Target, a globin domain-containing protein from Rhabditomorpha: MSDDENEENFTQKVIDETCRLSEKQRDIIRRTFANMEKDGVKNGLKIFVRLFSEYPRYKLIWPQFRAIPDSSLMNAIELRRHASVYLKGLGKIIESMRNEEELGKQLARIAQAHIKWNVQRNHVIHMIEPVLEVVKETNGYQLDEETRVAWSVLYQVIANLIEVFRNRALHDH

Starting nanobody, numbered sequentially along the chain: QLQLVESGGGLVQAGGSMRLSCAASRNIRVYVMGWHRQAPGKQRELVAKIGYSSTNYADSVKGRFTISRDNTKNTVYLQMNSLKVEDTAVYYCAANLILGDKSYWGQGTQVTVSS

Backbone model:
Amino acid sequence: MSDDENEENFTQKVIDETCRLSEKQRDIIRRTFANMEKDGVKNGLKIFVRLFSEYPRYKLIWPQFRAIPDSSLMNAIELRRHASVYLKGLGKIIESMRNEEELGKQLARIAQAHIKWNVQRNHVIHMIEPVLEVVKETNGYQLDEETRVAWSVLYQVIANLIEVFRNRALHDH
Amino acid sequence: QLQLVESGGGLVQAGGSMRLSCAASRNIRVYVMGWHRQAPGKQRELVAKIGYSSTNYADSVKGRFTISRDNTKNTVYLQMNSLKVEDTAVYYCAANLILGDKSYWGQGTQVTVSS
């Protein structure tokens, strides 16, 4: 297959994954995220504390968090910084949802960064429930099925794109 | 190489209409397709572009020109209405890969608007 055809096929895979997010699902995500973003550092902290409660081993993966006692996590400067960066990154993805082509570009950039950080597909998938709990808390303690599905599809798309980019990187080197 | 072949150009009176076509040799869905034009002695300028979900127009043609595409035929169209003498140029089809730096150009088609 020519180099041009390979780049076309790669681009098509990214577009196909991005298009799994319907316009309705993108609207749901934007609306429900807006309430979470009002206190992004606090809500980001809640996401990671819930993640580490469900998957204690994940705290050990990050050296900057490894030594922090679980009882101290909500007050940890290092985790607050990480949570802030995470929520800002998610906010950029969500802002791009008004334009499917820009969304595809932002998702591609995020997936590429996750390859660089050696983040696995299952690490992204395991974020779904922590995120949904905070979405629920910030949206009147209500989480309907459409909202659950919309957020789950977003994280599944990111997870799948990580694999698409990992496969491309293996073929390039 | 992606091949782009323009057609539909020619001579038209001011106020008239014309439709340009650009046939691509492969899948155009993964490209931002566009029309550019170059008048004698001037630099090439963007006229219109179309991605898989959005369109964009130069201010000078907005409301008069419409870009569209048919992915099943790998063809992009430029419908030009209310043509002005200032629209006289060679019109080039372009394709820019959405995730990458690759760009492809057609050979161009002459559009001449007479007063």

All structures and binding effects described here are computed, not measured.

## Candidate 1

Tyr52→Leu replaces a CDR2 residue that touches target Ile15, Cys19, Glu100 and Glu101. The replacement is predicted to boost binding and enters the parent sequence. Leucine loses Cys19 and a hydrogen bond to the Glu100 backbone, so the contacts do not explain the gain.

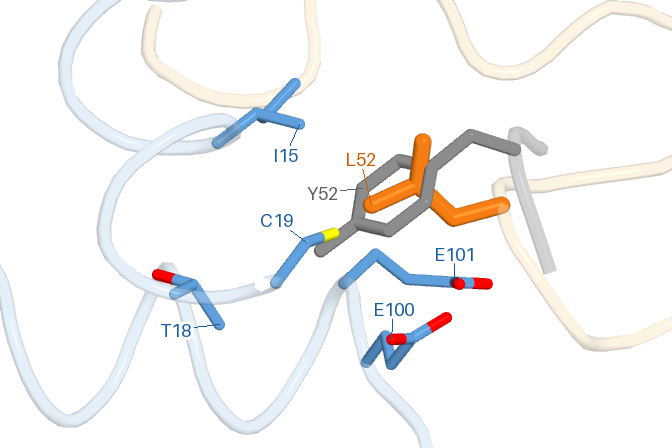
Tyr52→Leu near target Ile15, Cys19 and Glu100, with the old side chain gray, the new orange and target residues blue. The close-ups each come from a single predicted structure, whose polar contacts are dashed; the description keeps to bonds found in a majority of the models.

## Candidate 2

Arg26→Lys in CDR1 accompanies Leu97→Tyr in CDR3. The arginine contacts target Glu5 and Glu8; the leucine touches Thr11. The modelled interaction gets much weaker. Lysine keeps the Glu8 salt bridge, while tyrosine leaves Thr11 for Asp4, Glu7 and Glu8, possibly fitting poorly against this helix.

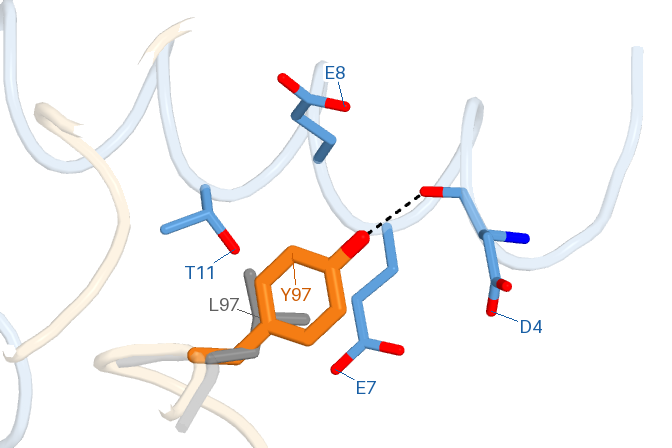
Leu97→Tyr beside target Asp4, Glu7, Glu8 and Thr11.

## Candidate 3

Val30→Thr alters a CDR1 contact with target Glu8, Thr11, Gln12 and Ile15, and Gly51→Gln enlarges a CDR2 residue grazing Glu101. The candidate scores far below the parent sequence. Glutamine reaches Glu101, but threonine loses Glu8 and Ile15, suggesting a cost to reduced nonpolar contact.

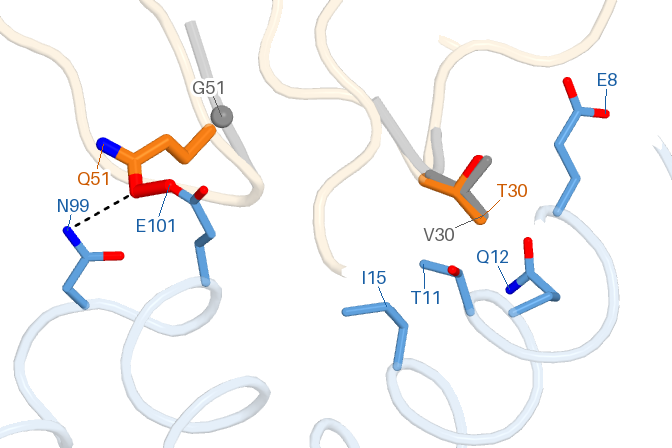
Val30→Thr and Gly51→Gln near target Thr11, Ile15 and Glu101.

## Candidate 4

Gly51→Phe joins Leu99→Ile and Lys102→Arg in CDR3. Glycine hardly reaches the target, leucine contacts its Phe10, Thr11, Val14, Lys105 and Ala108, and lysine pairs with Asp4. The set is predicted to stabilize the complex and is carried forward.

Phenylalanine lies against target Ile15, Glu100 and Glu101, isoleucine keeps Phe10 and Val14, and arginine adds Glu7 to the Asp4 salt bridge. Binder Val32 and Lys49 also engage target Glu101. Filling the space beside position 51 plausibly helps, although its contribution is not isolated.

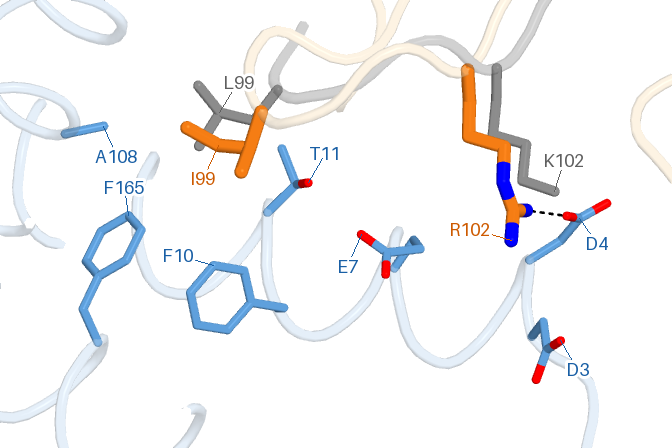
Leu99→Ile and Lys102→Arg near target Asp4, Glu7, Phe10 and Ala108.

## Candidate 5

Val30→Pro is paired with Ile98→Leu in CDR3. Valine touches target Glu8, Gln12 and Ile15; isoleucine touches Gly104 and Lys105. The modelled interaction gets stronger, and this becomes the parent sequence. Proline exchanges Ile15 for Thr11, while leucine spans Ile15, Glu101 and Lys105. Proline may stiffen CDR1, and leucine may better bridge the two target helices.

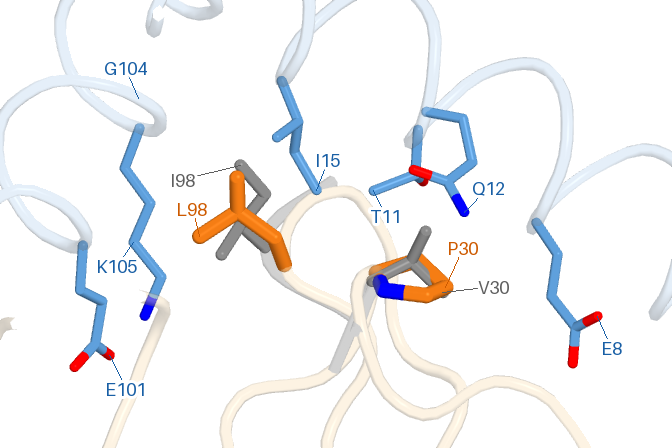
Val30→Pro and Ile98→Leu near target Thr11, Ile15 and Lys105.

## Candidate 6

Phe51→Gly, Leu52→Tyr and Ile99→Leu restore starting residues. The outgoing CDR2 pair covers target Ile15 and Glu100, and isoleucine meets Val14 and Ala108. Reversion is expected to hurt greatly. Tyrosine and leucine regain contacts, but glycine only grazes Glu101, which loses its salt bridge to binder Lys49. Removing the phenyl ring probably leaves a gap.

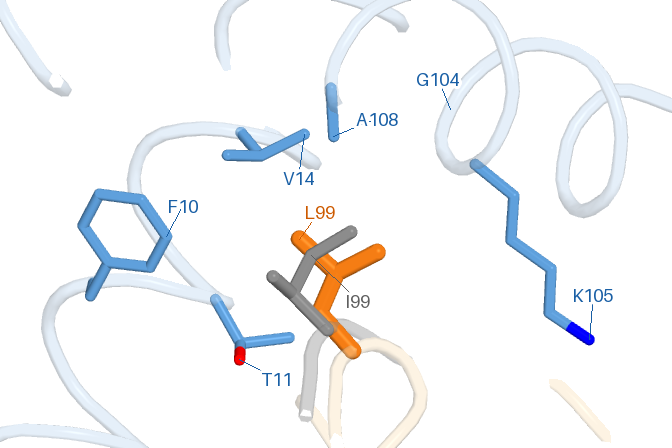
Ile99→Leu near target Val14, Lys105 and Ala108.

## Candidate 7

Pro30→Lys changes the residue against target Glu8, Thr11 and Gln12, and Asn56→His changes a CDR2 hydrogen-bond partner of target Asn99. The pair is predicted to diminish binding. Lysine keeps only Glu8, and histidine makes no lasting contact; either loss could be responsible.

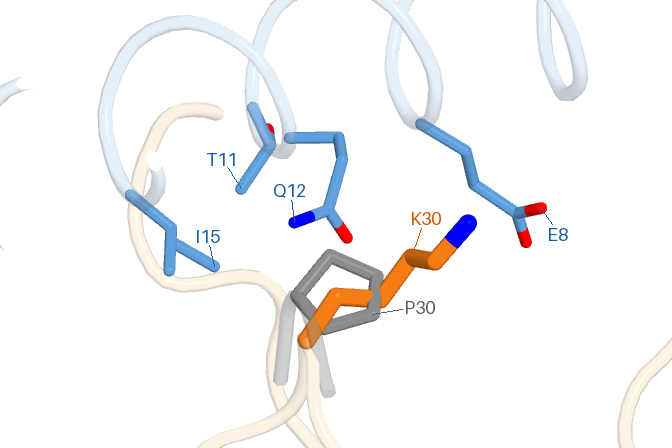
Pro30→Lys beside target Glu8, Thr11 and Gln12.

## Candidate 8

Ile99→Leu alone alters the contact with target Val14 and Ala108. Predicted binding is essentially unchanged, and isoleucine stays. Leucine adds Phe10 and Thr11 without evident benefit. Either isomer seems adequate, which points to the CDR2 reversions as the problem in candidate 6.

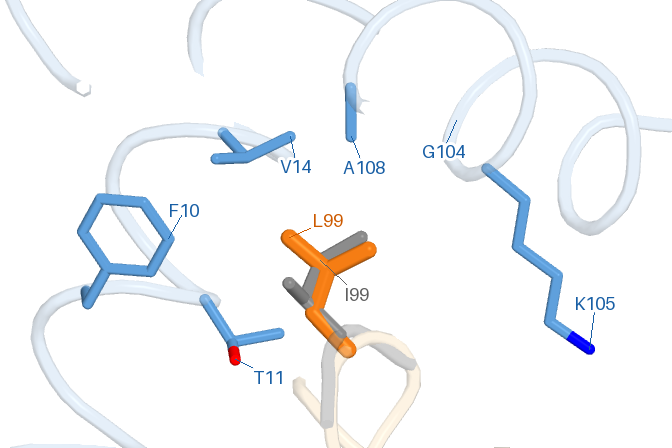
Ile99→Leu among target Phe10, Thr11, Val14 and Ala108.

## Candidate 9

Arg29→Trp in CDR1 accompanies Ser54→Tyr in CDR2. Arginine hydrogen-bonds to target Gln12 and pairs with Asp16, while serine hydrogen-bonds to the Glu100 backbone and side chain. The candidate scores below the parent sequence. Tryptophan rests against Gln12 and Ile15, and tyrosine bonds to target Asn99, apparently without compensating for the lost salt bridge and serine hydroxyl.

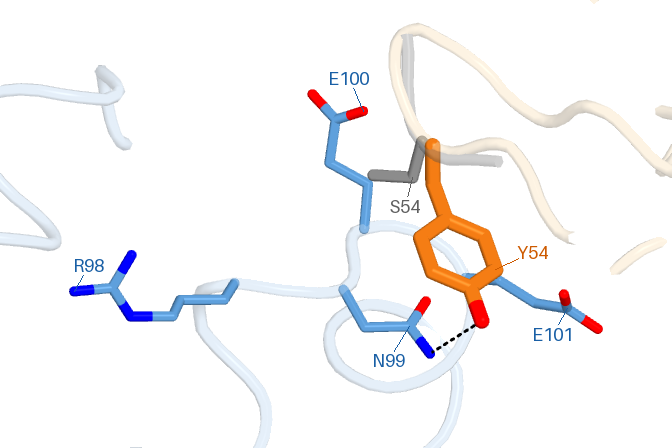
Ser54→Tyr beside target Asn99 and Glu100.

## Candidate 10

Pro30→Gly and Leu52→Thr shrink two residues: proline meets target Glu8, Thr11 and Gln12, and leucine meets Ile15 and Glu100. Together they are predicted to destabilize the complex severely. Glycine only skims the helix, threonine loses Ile15, and binder Arg29 loses its salt bridge. Poorer nonpolar packing is a likely cause.

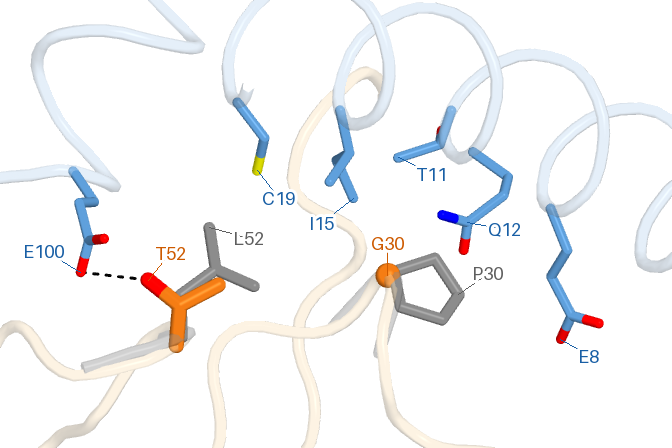
Pro30→Gly and Leu52→Thr near target Gln12, Ile15 and Glu100.

## Candidate 11

Val32→Tyr changes a CDR1 contact with target Glu101, and Arg102→Asn changes the salt-bridge partner of Asp4. The modelled interaction gets weaker. Tyrosine adds target Lys105, while asparagine offers Asp4 only a hydrogen bond. The missing charge may outweigh the added contact.

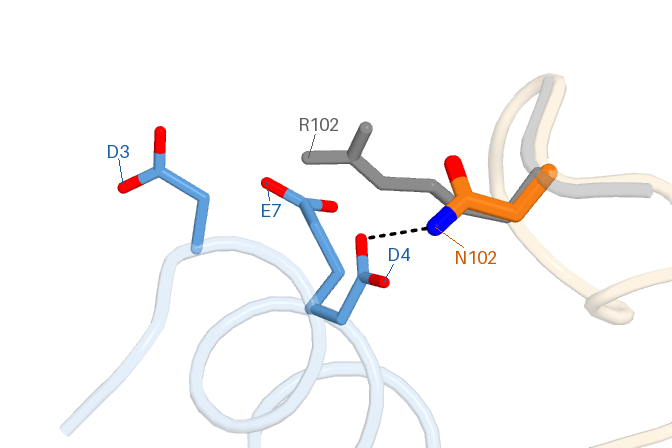
Arg102→Asn near target Asp3, Asp4 and Glu7.

## Candidate 12

Arg29→Glu, Pro30→Thr and Phe51→Lys replace residues whose target partners include Asp16, Thr11 and Ile15, respectively. The candidate scores far below the parent sequence. It cannot be placed reliably on the target, so its contacts are unknown. Repulsion from Asp16 and a charge beside Ile15 are plausible liabilities.

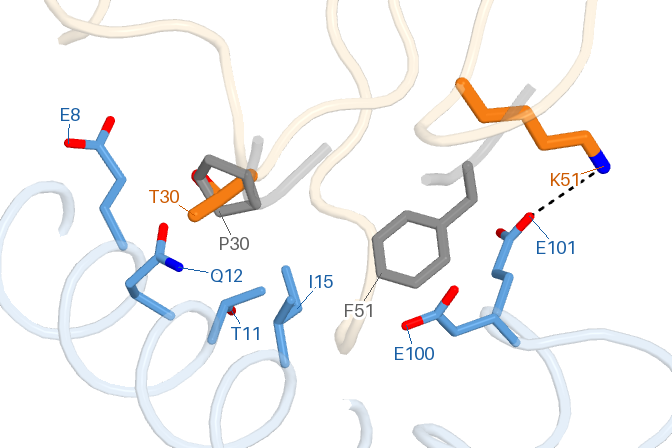
Pro30→Thr and Phe51→Lys with target Thr11, Ile15 and Glu101.

## Candidate 13

Leu97→His replaces a side chain lying along target Glu7, Glu8 and Thr11. It is expected to hurt binding. Histidine loses Thr11, and neighbouring binder Leu98 and Ile99 lose target Ile15 and Val14. As with tyrosine in candidate 2, a polar ring may fit less well than leucine.

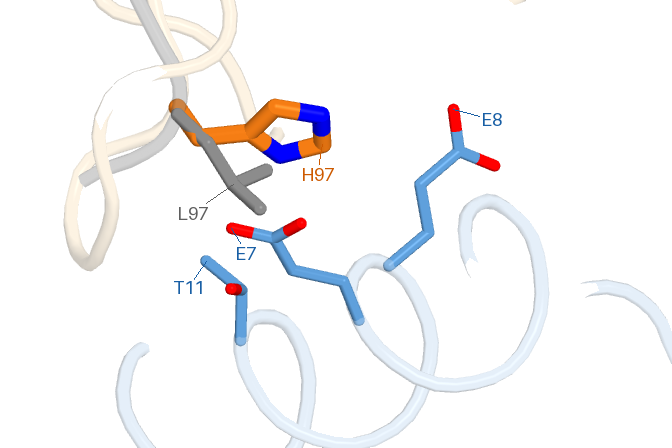
Leu97→His beside target Glu7, Glu8 and Thr11.

## Candidate 14

Ser54→Leu changes a hydrogen-bond partner of target Glu100, and Leu98→Asp changes the residue spanning Ile15, Glu101 and Lys105. The pair is predicted to diminish binding sharply. No dependable arrangement emerges, but aspartate would plausibly be repelled by Glu101, and leucine lacks serine's hydroxyl.

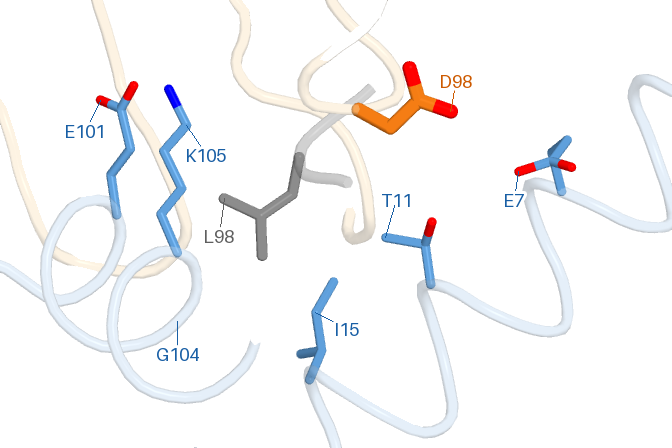
Leu98→Asp overlaid on the parent sequence's pose, near target Ile15, Glu101 and Lys105.

## Candidate 15

Arg29→His and Tyr31→Arg both fall in CDR1, where arginine engages target Gln12 and Asp16 and tyrosine hydrogen-bonds to Glu8. The modelled interaction gets weaker. The new arginine forms a salt bridge with Glu8, but histidine has no persistent partner, suggesting that extra charge pairing at Glu8 cannot replace the original contacts.

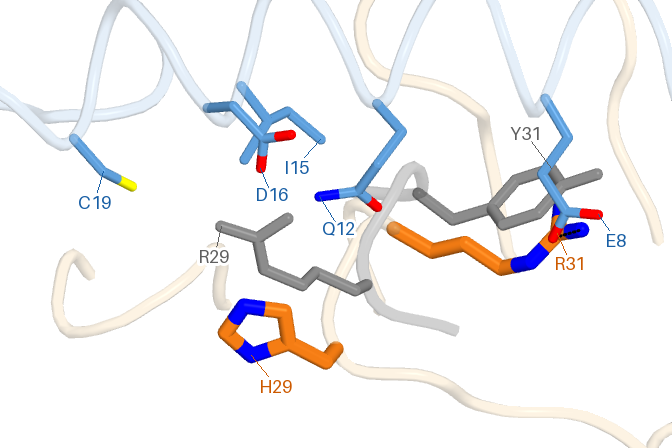
Arg29→His and Tyr31→Arg near target Glu8, Gln12 and Asp16.

## Candidate 16

Val32→Ala, Phe51→Gly and Leu52→Tyr alter the cluster covering target Ile15, Glu100 and Glu101. They are predicted to destabilize the complex greatly. Tyrosine reaches Cys19, but alanine and glycine fall out of contact, and binder Lys49 loses its salt bridge. The resemblance to candidate 6 supports a need for bulk at position 51.

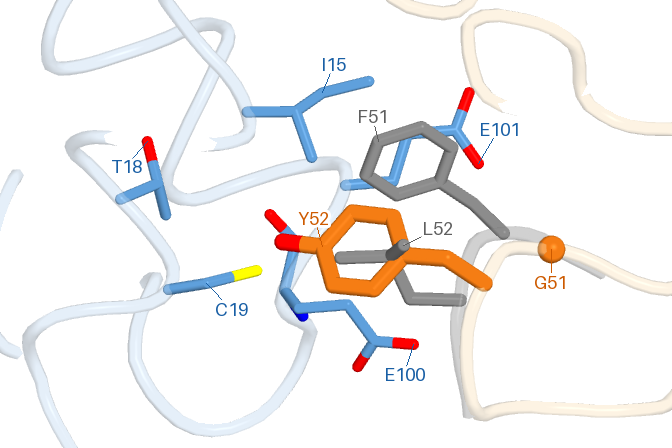
Phe51→Gly and Leu52→Tyr near target Ile15, Cys19 and Glu101.

## Candidate 17

Arg29→Trp, Leu52→Met and Ser54→Arg replace partners of target Asp16, Ile15 and Glu100, respectively. The combination is expected to hurt substantially. Tryptophan touches Gln12 and Ile15, methionine shifts from Ile15 to Cys19, and arginine pairs with Glu100. Binder positions 53 and 54 both lose their hydrogen bonds to Glu100, which probably contributes.

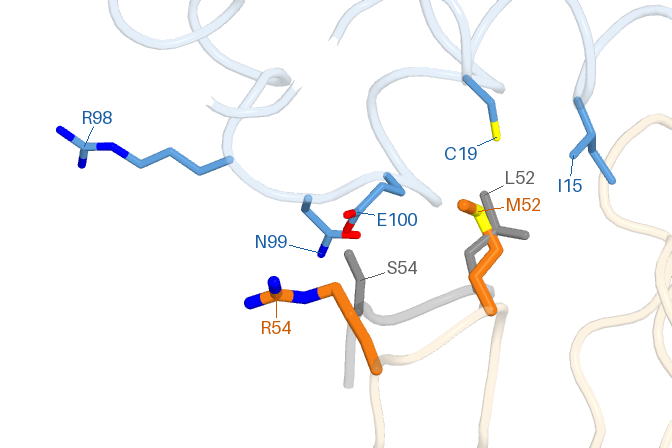
Leu52→Met and Ser54→Arg near target Ile15, Cys19 and Glu100.

## Candidate 18

Ser54→His, Ile99→Ser and Arg102→Tyr change residues engaging target Glu100, Val14 and Asp4, respectively. The candidate scores far below the parent sequence. Histidine contacts only target Asn99, serine merely brushes Glu7, and tyrosine touches Asp4 and Glu7 without a salt bridge. Polar and nonpolar losses likely add up.

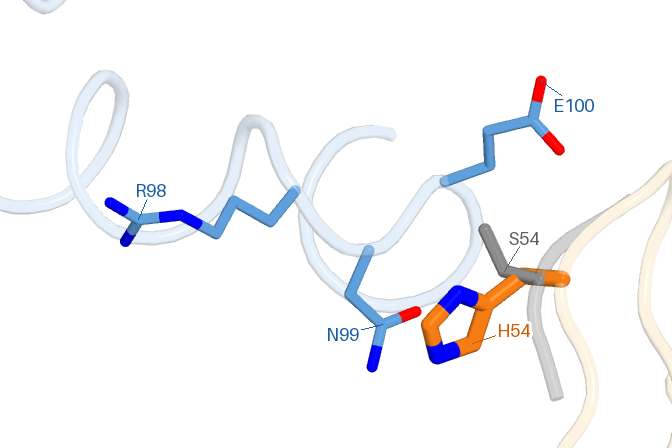
Ser54→His beside target Arg98, Asn99 and Glu100.

## Final design and predicted preferences

Candidate 5 is the best overall and is predicted to bind far better than the starting nanobody. It carries Val30→Pro, Gly51→Phe, Tyr52→Leu, Ile98→Leu, Leu99→Ile and Lys102→Arg.

Final sequence: QLQLVESGGGLVQAGGSMRLSCAASRNIRPYVMGWHRQAPGKQRELVAKIFLSSTNYADSVKGRFTISRDNTKNTVYLQMNSLKVEDTAVYYCAANLLIGDRSYWGQGTQVTVSS

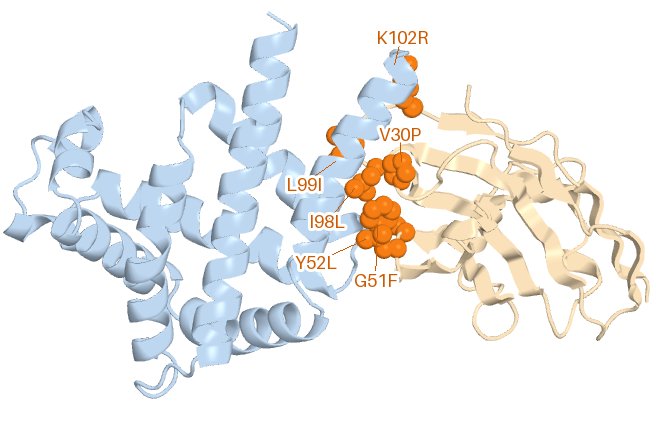
The final complex, with the target pale blue, the binder pale orange and side chains differing from the start as orange spheres.

The predictions favor a nonpolar centre on the binder: Pro30 and Leu97 against target Thr11, Phe51, Leu52 and Leu98 around target Ile15, and isoleucine or leucine at position 99 against target Val14 and Ala108.

Around it, they favor positive charges, with binder Arg26, Arg29, Lys49 and Arg102 meeting target Glu8, Asp16, Glu101 and Asp4, respectively. The binder's small polar Ser53, Ser54 and Asn56 suit the target's Asn99–Glu100 loop.

They disfavor glycine at binder position 51, polar rings at 97, bulky residues at 54, charged or polar replacements in the centre, and loss of positive charge at 29 or 102. Most of these preferences come from combined replacements, so individual contributions remain inferred.